# A helical minibinder against a RodZ-like domain

The starting design was a 66-residue minibinder with three helices. Its target was a cytoskeleton protein from Pseudoroseomonas that contains a RodZ-like C-terminal domain, and the sequence used may cover only part of that protein.

Target sequence: MAPGTITPAPAAPAPPPLAPSGAAESPAGNGQAIVLRASQDSWVQVRDSRSGRVVFSRVLRPGETYDVPQAPNLVLTTGKAEALAIEVGGVPSPAMAEQVGVRRDIPLDAARLRDAQPGQLPTR

Starting design: SNLNLSAEDREFYKEIARSYKAIVEQENPGISRRDLYLKLVRFLVKNFDLSEDAARSVARDVMAED

A model of the two together, with the target as the first chain:
């Protein structure tokens, strides 16, 4: 699955079983891979903070994911933070704990998200 | 000016509403202007907790850009 791609619900084969797919070949491609996962409808925008260019903008539905491109200076804005998890290397970032409502311009920096204290969103 | 929104916030929500409008139009070819407007209002209230009056104001501005 390429970075920047929305993972639609595939009509095709049942998803691979829990174990062999993601764990064996390359956990999340690397420990720096960021994936947005929605548990409820949540509007999501990813933007390059230097240029202002919007890389991705849509409402993610429950169970949908978005693979964040591995690029510098990306920021996330969401309308419903409690409906969204930010996973780094397959592990939900503690920064999103207890966040609710609109959150703007969250830096999508893998190290800061991984190392964040619970409920402390990184800032630029 | 809108009591619920600063000018900066208003521009923020207009940008978001424009992006959502494009998605709705793509997913619903032939949608009426009224139904599109109503979807924008509902979207802003539901996803950003805007007051109904603020959402209507933003949506109206975005629709008028056509």
């Amino acid at each position: 699955m390429a970075p920047g791609t929305i993972t639609p619900a595939p009509a095709a084969p049942a998803p691979p079983p829990l174990a062999p797919s993601g764990a064996a070949e390359s956990p999340a491609g690397n420990g720096q891979a960021i994936v947005l996962r929605a548990s409820q409808d949540s509007w999501v925008q990813v933007r390059d903070s230097r240029s202002g260019r919007v890389v991705f903008s849509r409402v993610l539905r429950p169970g949908e994911t978005y693979d964040v491109p591995q690029a510098p200076n990306l920021v996330l804005t969401t309308g419903k933070a409690e409906a969204l998890a930010i996973e780094v290397g397959g592990v939900p970032s503690p920064a999103m704990a207890e966040q609710v409502g609109v959150r703007r311009d969250i830096p999508l920096d893998a190290a800061r998200l991984r190392d964040a204290q619970p409920g402390q969103l990184p800032t630029r | 000016s809108n009591l619920n929104l600063s000018a900066e916030d208003r521009e923020f929500y207009k940008e978001i509403a424009r992006s959502y409008k494009a998605i709705v139009e793509q997913e619903n070819p032939g949608i009426s202007r009224r139904d599109l407007y109503l979807k924008l209002v509902r979207f802003l209230v539901k996803n950003f907790d805007l007051s109904e009056d603020a959402a209507r104001s933003v949506a109206r501005d975005v629709m008028a850009e056509d």

No binding was measured, and every structure and outcome described here is a computational prediction.

The binder laid two helices against the target's strands and neighbouring loops. On helix 1, F12 rested on target T77 and R104, I16 on target W43, and I23 on target R58. On helix 2, F43 also met target W43, F48 lay against target W43, G79 and V102, and K46 formed a salt bridge with target D41. Each trial mutated the binder, starting from the best design so far.

## Along helix 1

The first trial was E15K, and the call was that predicted binding went down. E15 had no stable contact with the target, yet with lysine there the binder could no longer be placed with confidence. The mutation reversed a charge, which can matter at a distance, but no lost contact accounted for the result.

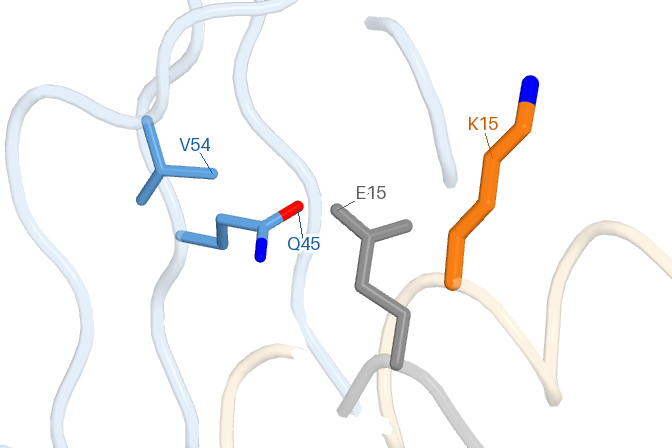
E15K near target Q45 and V54, with the old side chain in gray, the new one in orange and target residues in blue. Dashes in these pictures mark polar contacts in a single prediction; the text counts only contacts that most of the models share.

The Y13H/Y20N variant was a weaker predicted binder than the starting design. Both tyrosines sat on helix 1, where Y13 grazed target V102 and Y20 grazed target V59. With smaller polar side chains in their place, the binding mode became uncertain. The rings may have supported the edge of the interface or the binder's own fold, though the two mutations could not be judged separately.

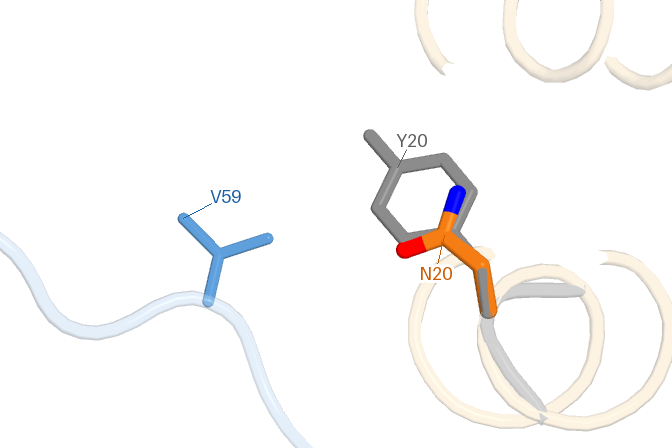
Y20N beside target V59, with the variant laid onto the earlier design's pose.

F12L/S19T was assessed next, and it was predicted to bind less strongly than the starting design. F12 had pressed its ring against target T77 and R104, while S19 only brushed target S57. The variant had no reliable placement. Leucine lacks the flat face that an aromatic ring can offer an arginine, although the added branch of threonine could also have been responsible.

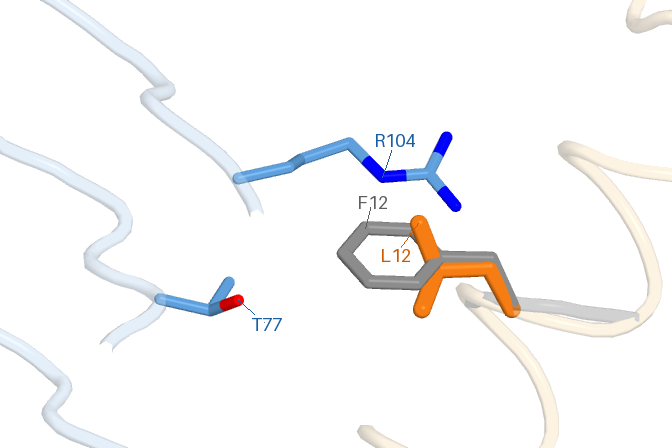
F12L beside target T77 and R104, with the variant superimposed on the earlier pose.

The E15D variant was predicted to bind the target better, and it became the best design so far. Neither glutamate nor aspartate held a lasting contact with the target, so direct contacts did not explain the gain. Together with E15K, it suggested that this position preferred a short acidic side chain to a long basic one.

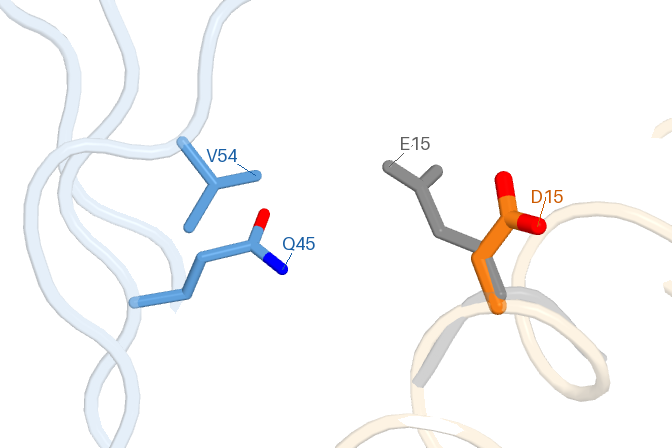
E15D near target Q45 and V54.

## Position 23 and other sites on the helices

I23V, made on the E15D design, destabilized the modelled complex. In that design, I23 on helix 1 lay against target W43. Valine is the same kind of branched hydrocarbon but one carbon shorter, and the variant did not settle into a dependable position. It may have fallen short of the tryptophan.

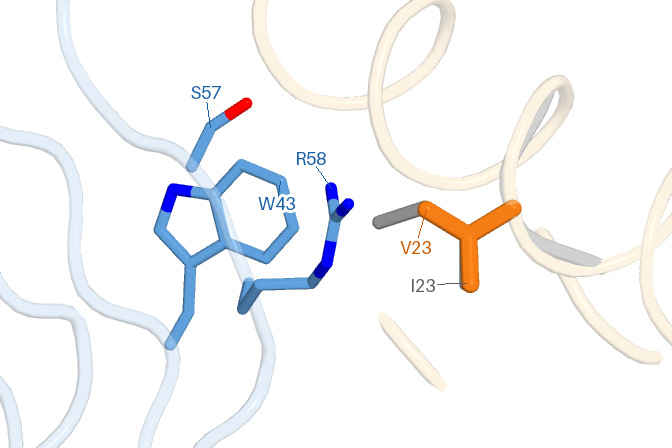
I23V with target W43, S57 and R58, overlaid on the earlier pose.

With I23M, predicted binding again deteriorated versus the best design so far. Methionine is hydrophobic and has ample reach, but the contact with target W43 gave way to an uncertain arrangement. Since both a shorter and a longer side chain lost ground, the particular shape of isoleucine probably mattered more than hydrophobicity alone.

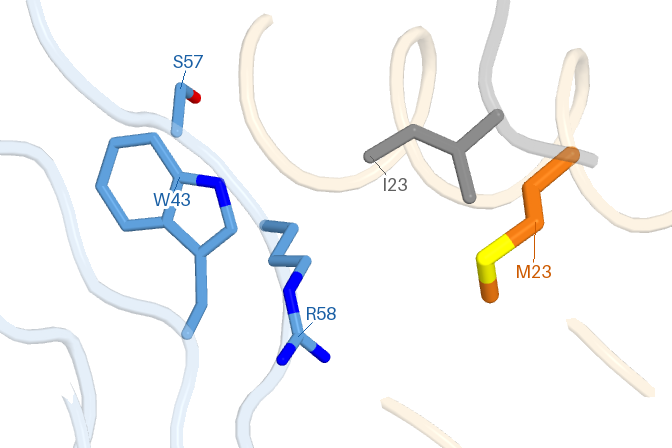
I23M with target W43, S57 and R58.

For F12R/N47Q, the call was a steep drop in predicted binding. F12 had covered target T77 and R104, and N47 on helix 2 had lightly touched target D41, S42, W43, G79 and K80. No trustworthy complex emerged. Replacing the ring with a positive charge beside target R104 was a plausible cause, but the longer amide at position 47 may have contributed.

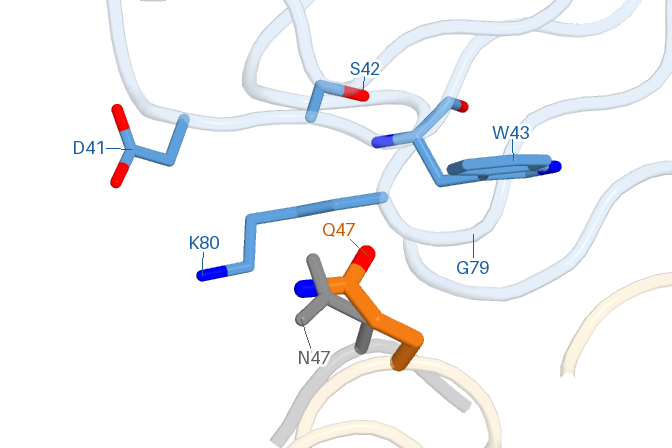
N47Q among target D41, S42, W43, G79 and K80, with the variant placed on the earlier pose.

The I23Q/S57D variant was a weaker binder than the best design so far, according to the prediction. It put a polar amide where I23 had met target W43, and added a charge at the binder's own S57, a helix 3 residue with no persistent target contact. Its position on the target was unresolved. The loss fitted a preference for isoleucine at 23, although S57D was not tested alone.

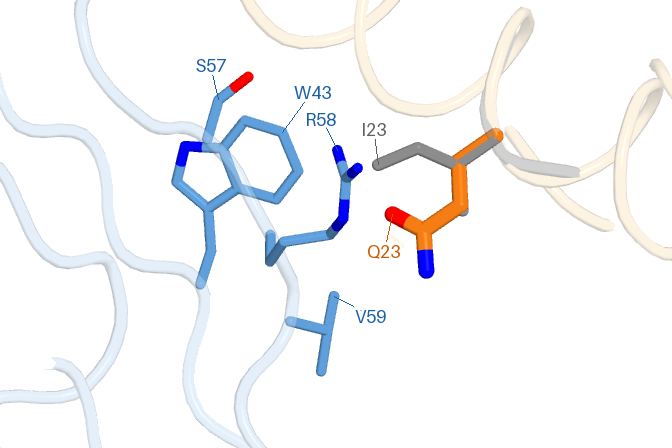
I23Q with target W43, S57, R58 and V59, shown on the earlier pose.

## The side chains around target W43

F48I was predicted to bind far less strongly than the best design so far. From helix 2, F48 had spanned target W43 and the loop residues G79 and V102, and with isoleucine the binder had no well-defined seat. Glycine has no side chain, so it leaves room for a ring to lie close to the backbone. A shorter, branched residue probably could not fill that space.

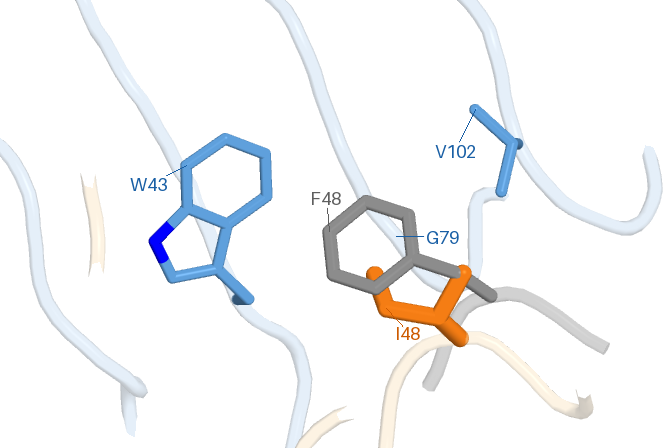
F48I with target W43, G79 and V102.

The I16Y variant was expected to bind the target much worse. I16 had sat against target W43, and tyrosine left the docking in doubt. A large, rigid ring may have been too much for a spot between helix 1 and the tryptophan.

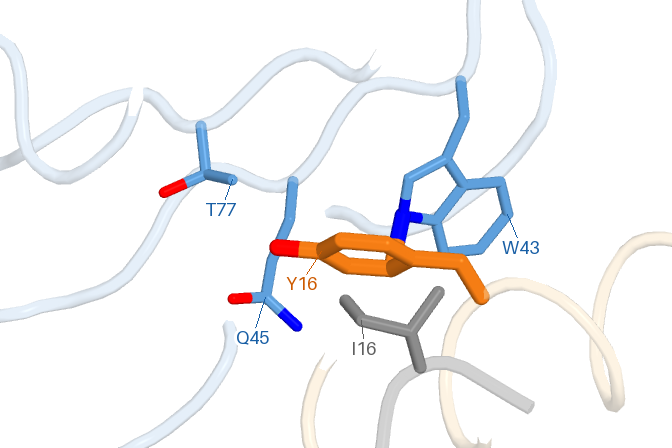
I16Y with target W43, Q45 and T77.

F12N/I16L severely destabilized the predicted complex. It changed both the ring on target T77 and R104 and the isoleucine on target W43, and no convincing binding mode remained. Asparagine offers much less surface than phenylalanine, while leucine moves the branch point of isoleucine. Either change could have disturbed the fit of helix 1.

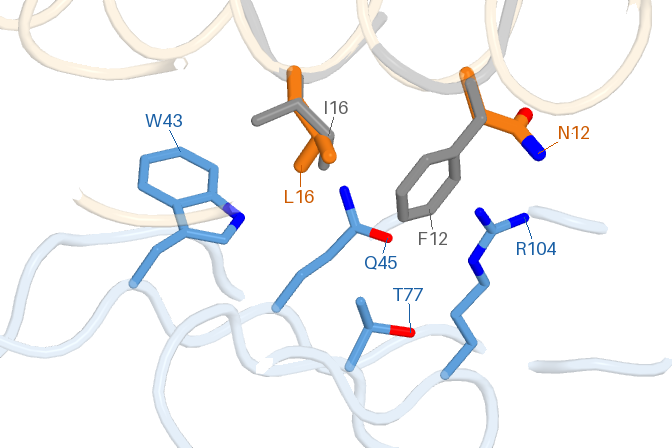
F12N/I16L with target W43, Q45, T77 and R104, superimposed on the earlier pose.

With F12M/F43L, computed binding deteriorated sharply versus the best design so far. F12 had rested on target T77 and R104, and F43 on target W43 and V59. Both replacements were hydrophobic, yet the variant could not be positioned reliably. This hinted that at least one of the sites needed a ring.

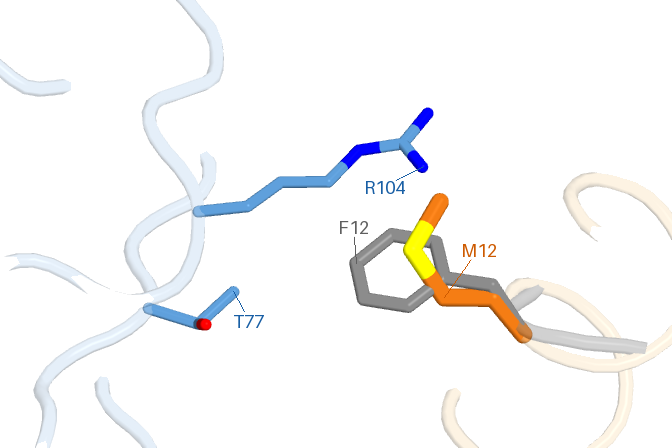
F12M beside target T77 and R104, with the variant overlaid on the earlier pose.

For F43R, the call was that predicted binding went far down. Arginine can stack on tryptophan, and target D41 offered a negative charge nearby, but no credible complex replaced the one in which F43 met target W43 and V59. A flexible, charged side chain was apparently a poor substitute on this nonpolar patch.

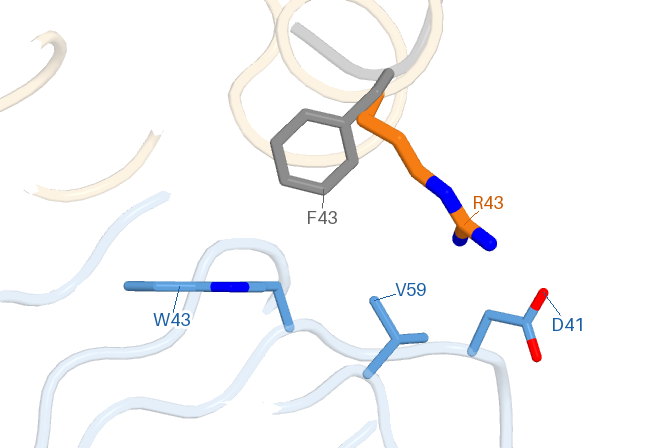
F43R with target D41, W43 and V59.

The I16Q variant was a stronger predicted binder than the best design so far, and it was carried forward along with E15D. Where isoleucine had simply leaned on target W43, glutamine formed hydrogen bonds to both W43 and Q45. Elsewhere, the binder's N47 gained a firmer contact with target W43.

Tryptophan has a ring NH as well as a hydrophobic face, and a glutamine amide can both donate and accept hydrogen bonds. A slim, flexible side chain with a polar tip probably reached these partners in a way that isoleucine, leucine and tyrosine could not.

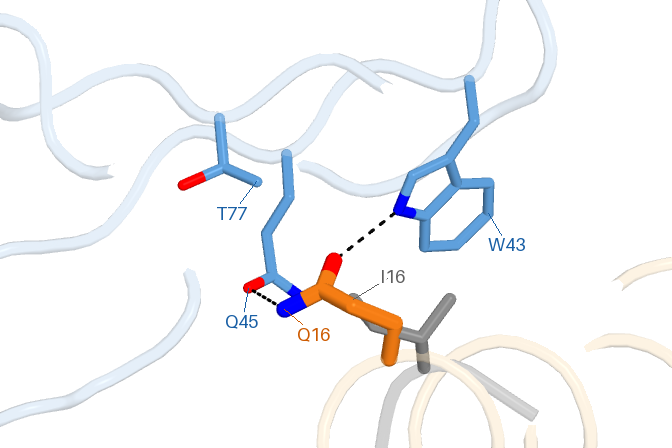
I16Q with target W43, Q45 and T77.

F43M, assessed on this new background, was predicted to bind much less strongly than the best design so far. F43 had still been in contact with target W43, and methionine left the binder's placement unclear. With the earlier arginine and leucine variants, this pointed to a need for the aromatic ring itself.

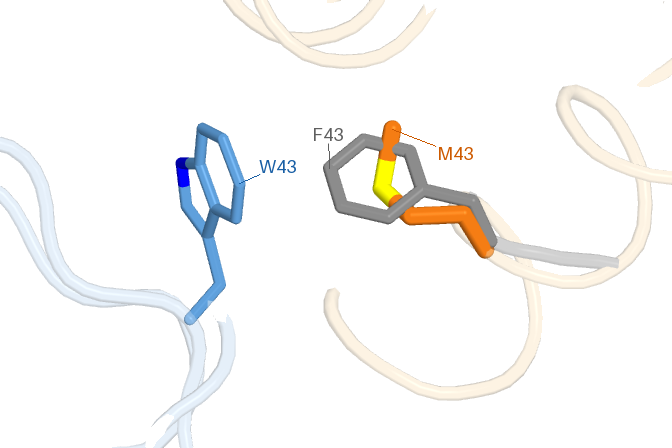
F43M beside target W43, with the variant laid onto the earlier pose.

## Beside target D41 and Q45

The N47M/D49G variant was predicted to bind the target better and became the best design so far. N47 had rested on target W43, whereas M47 spread across target D41, S42, W43 and V59. The longer, nonpolar side chain plausibly filled more of this surface. Position 49, in a binder loop, had no regular target contact before or after. Glycine there removed a charge and may have eased the turn, so the gain belonged to the pair.

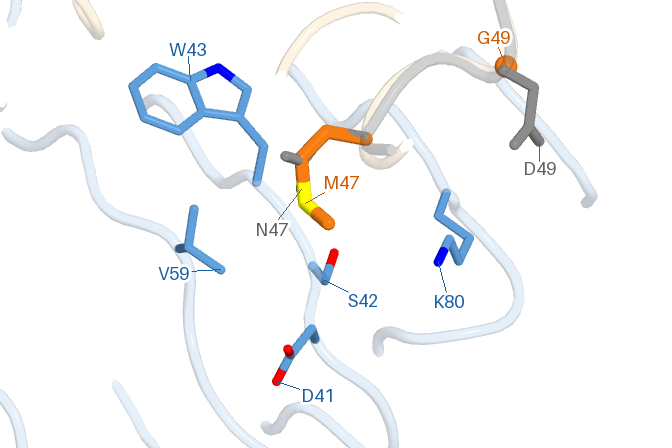
N47M/D49G with target D41, S42, W43, V59 and K80.

S19L left the predicted stability of the complex about unchanged, and it was not kept. S19 on helix 1 had been touching target W43 and hydrogen bonding to target Q45. Leucine made packing contacts with target W43, Q45 and V54 but could not form that bond. The binder also lost the hydrogen bond from Q16 to target Q45 and the contact between I23 and target S57. The added packing seemed to be offset by these losses.

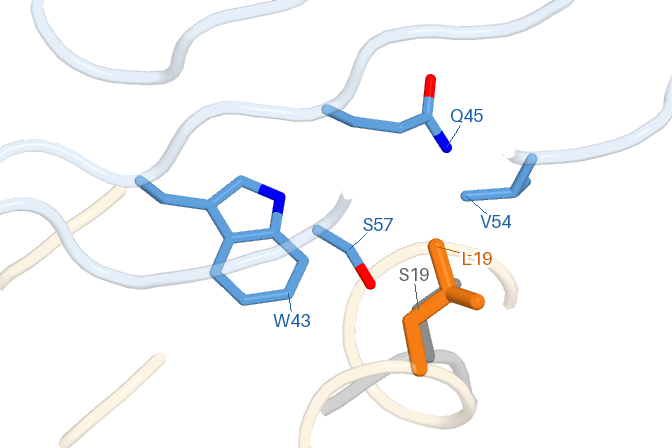
S19L with target W43, Q45, V54 and S57.

## What the target wants from a binder

The best design overall carried E15D/I16Q/N47M/D49G. Its predicted binding was far better than that of the starting design, and its interface was modelled with confidence.

Final design: SNLNLSAEDREFYKDQARSYKAIVEQENPGISRRDLYLKLVRFLVKMFGLSEDAARSVARDVMAED

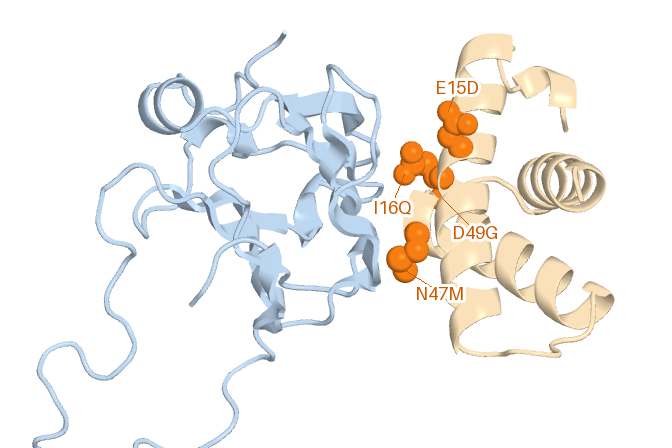
The whole final complex, with the target in pale blue, the binder in pale orange and the side chains that differ from the start as orange spheres.

The predictions favored a binder built around target W43, which was contacted by Q16, S19, Y20 and I23 from helix 1 and by F43, M47 and F48 from helix 2. They favored phenylalanine at 43 and 48, isoleucine at 23, and methionine at 47 when paired with glycine at 49. Position 16 did best with glutamine, bonding to target W43 and Q45, while position 19 accepted either serine or leucine.

Beside that cluster, the binder's F12 covered target T77, V102 and R104, and its D9 formed a salt bridge with R104. Every variant without F12 lost predicted binding, though each carried a second mutation. Aspartate was preferred at 15 for reasons the contacts did not reveal.

The changes to avoid, by these predictions, were lysine at 15, tyrosine at 16, a shorter or longer hydrophobic residue at 23, and replacing the two helix 1 tyrosines together. Above all, the predictions favored keeping the phenylalanine rings at 43 and 48, where even hydrophobic substitutes fared much worse.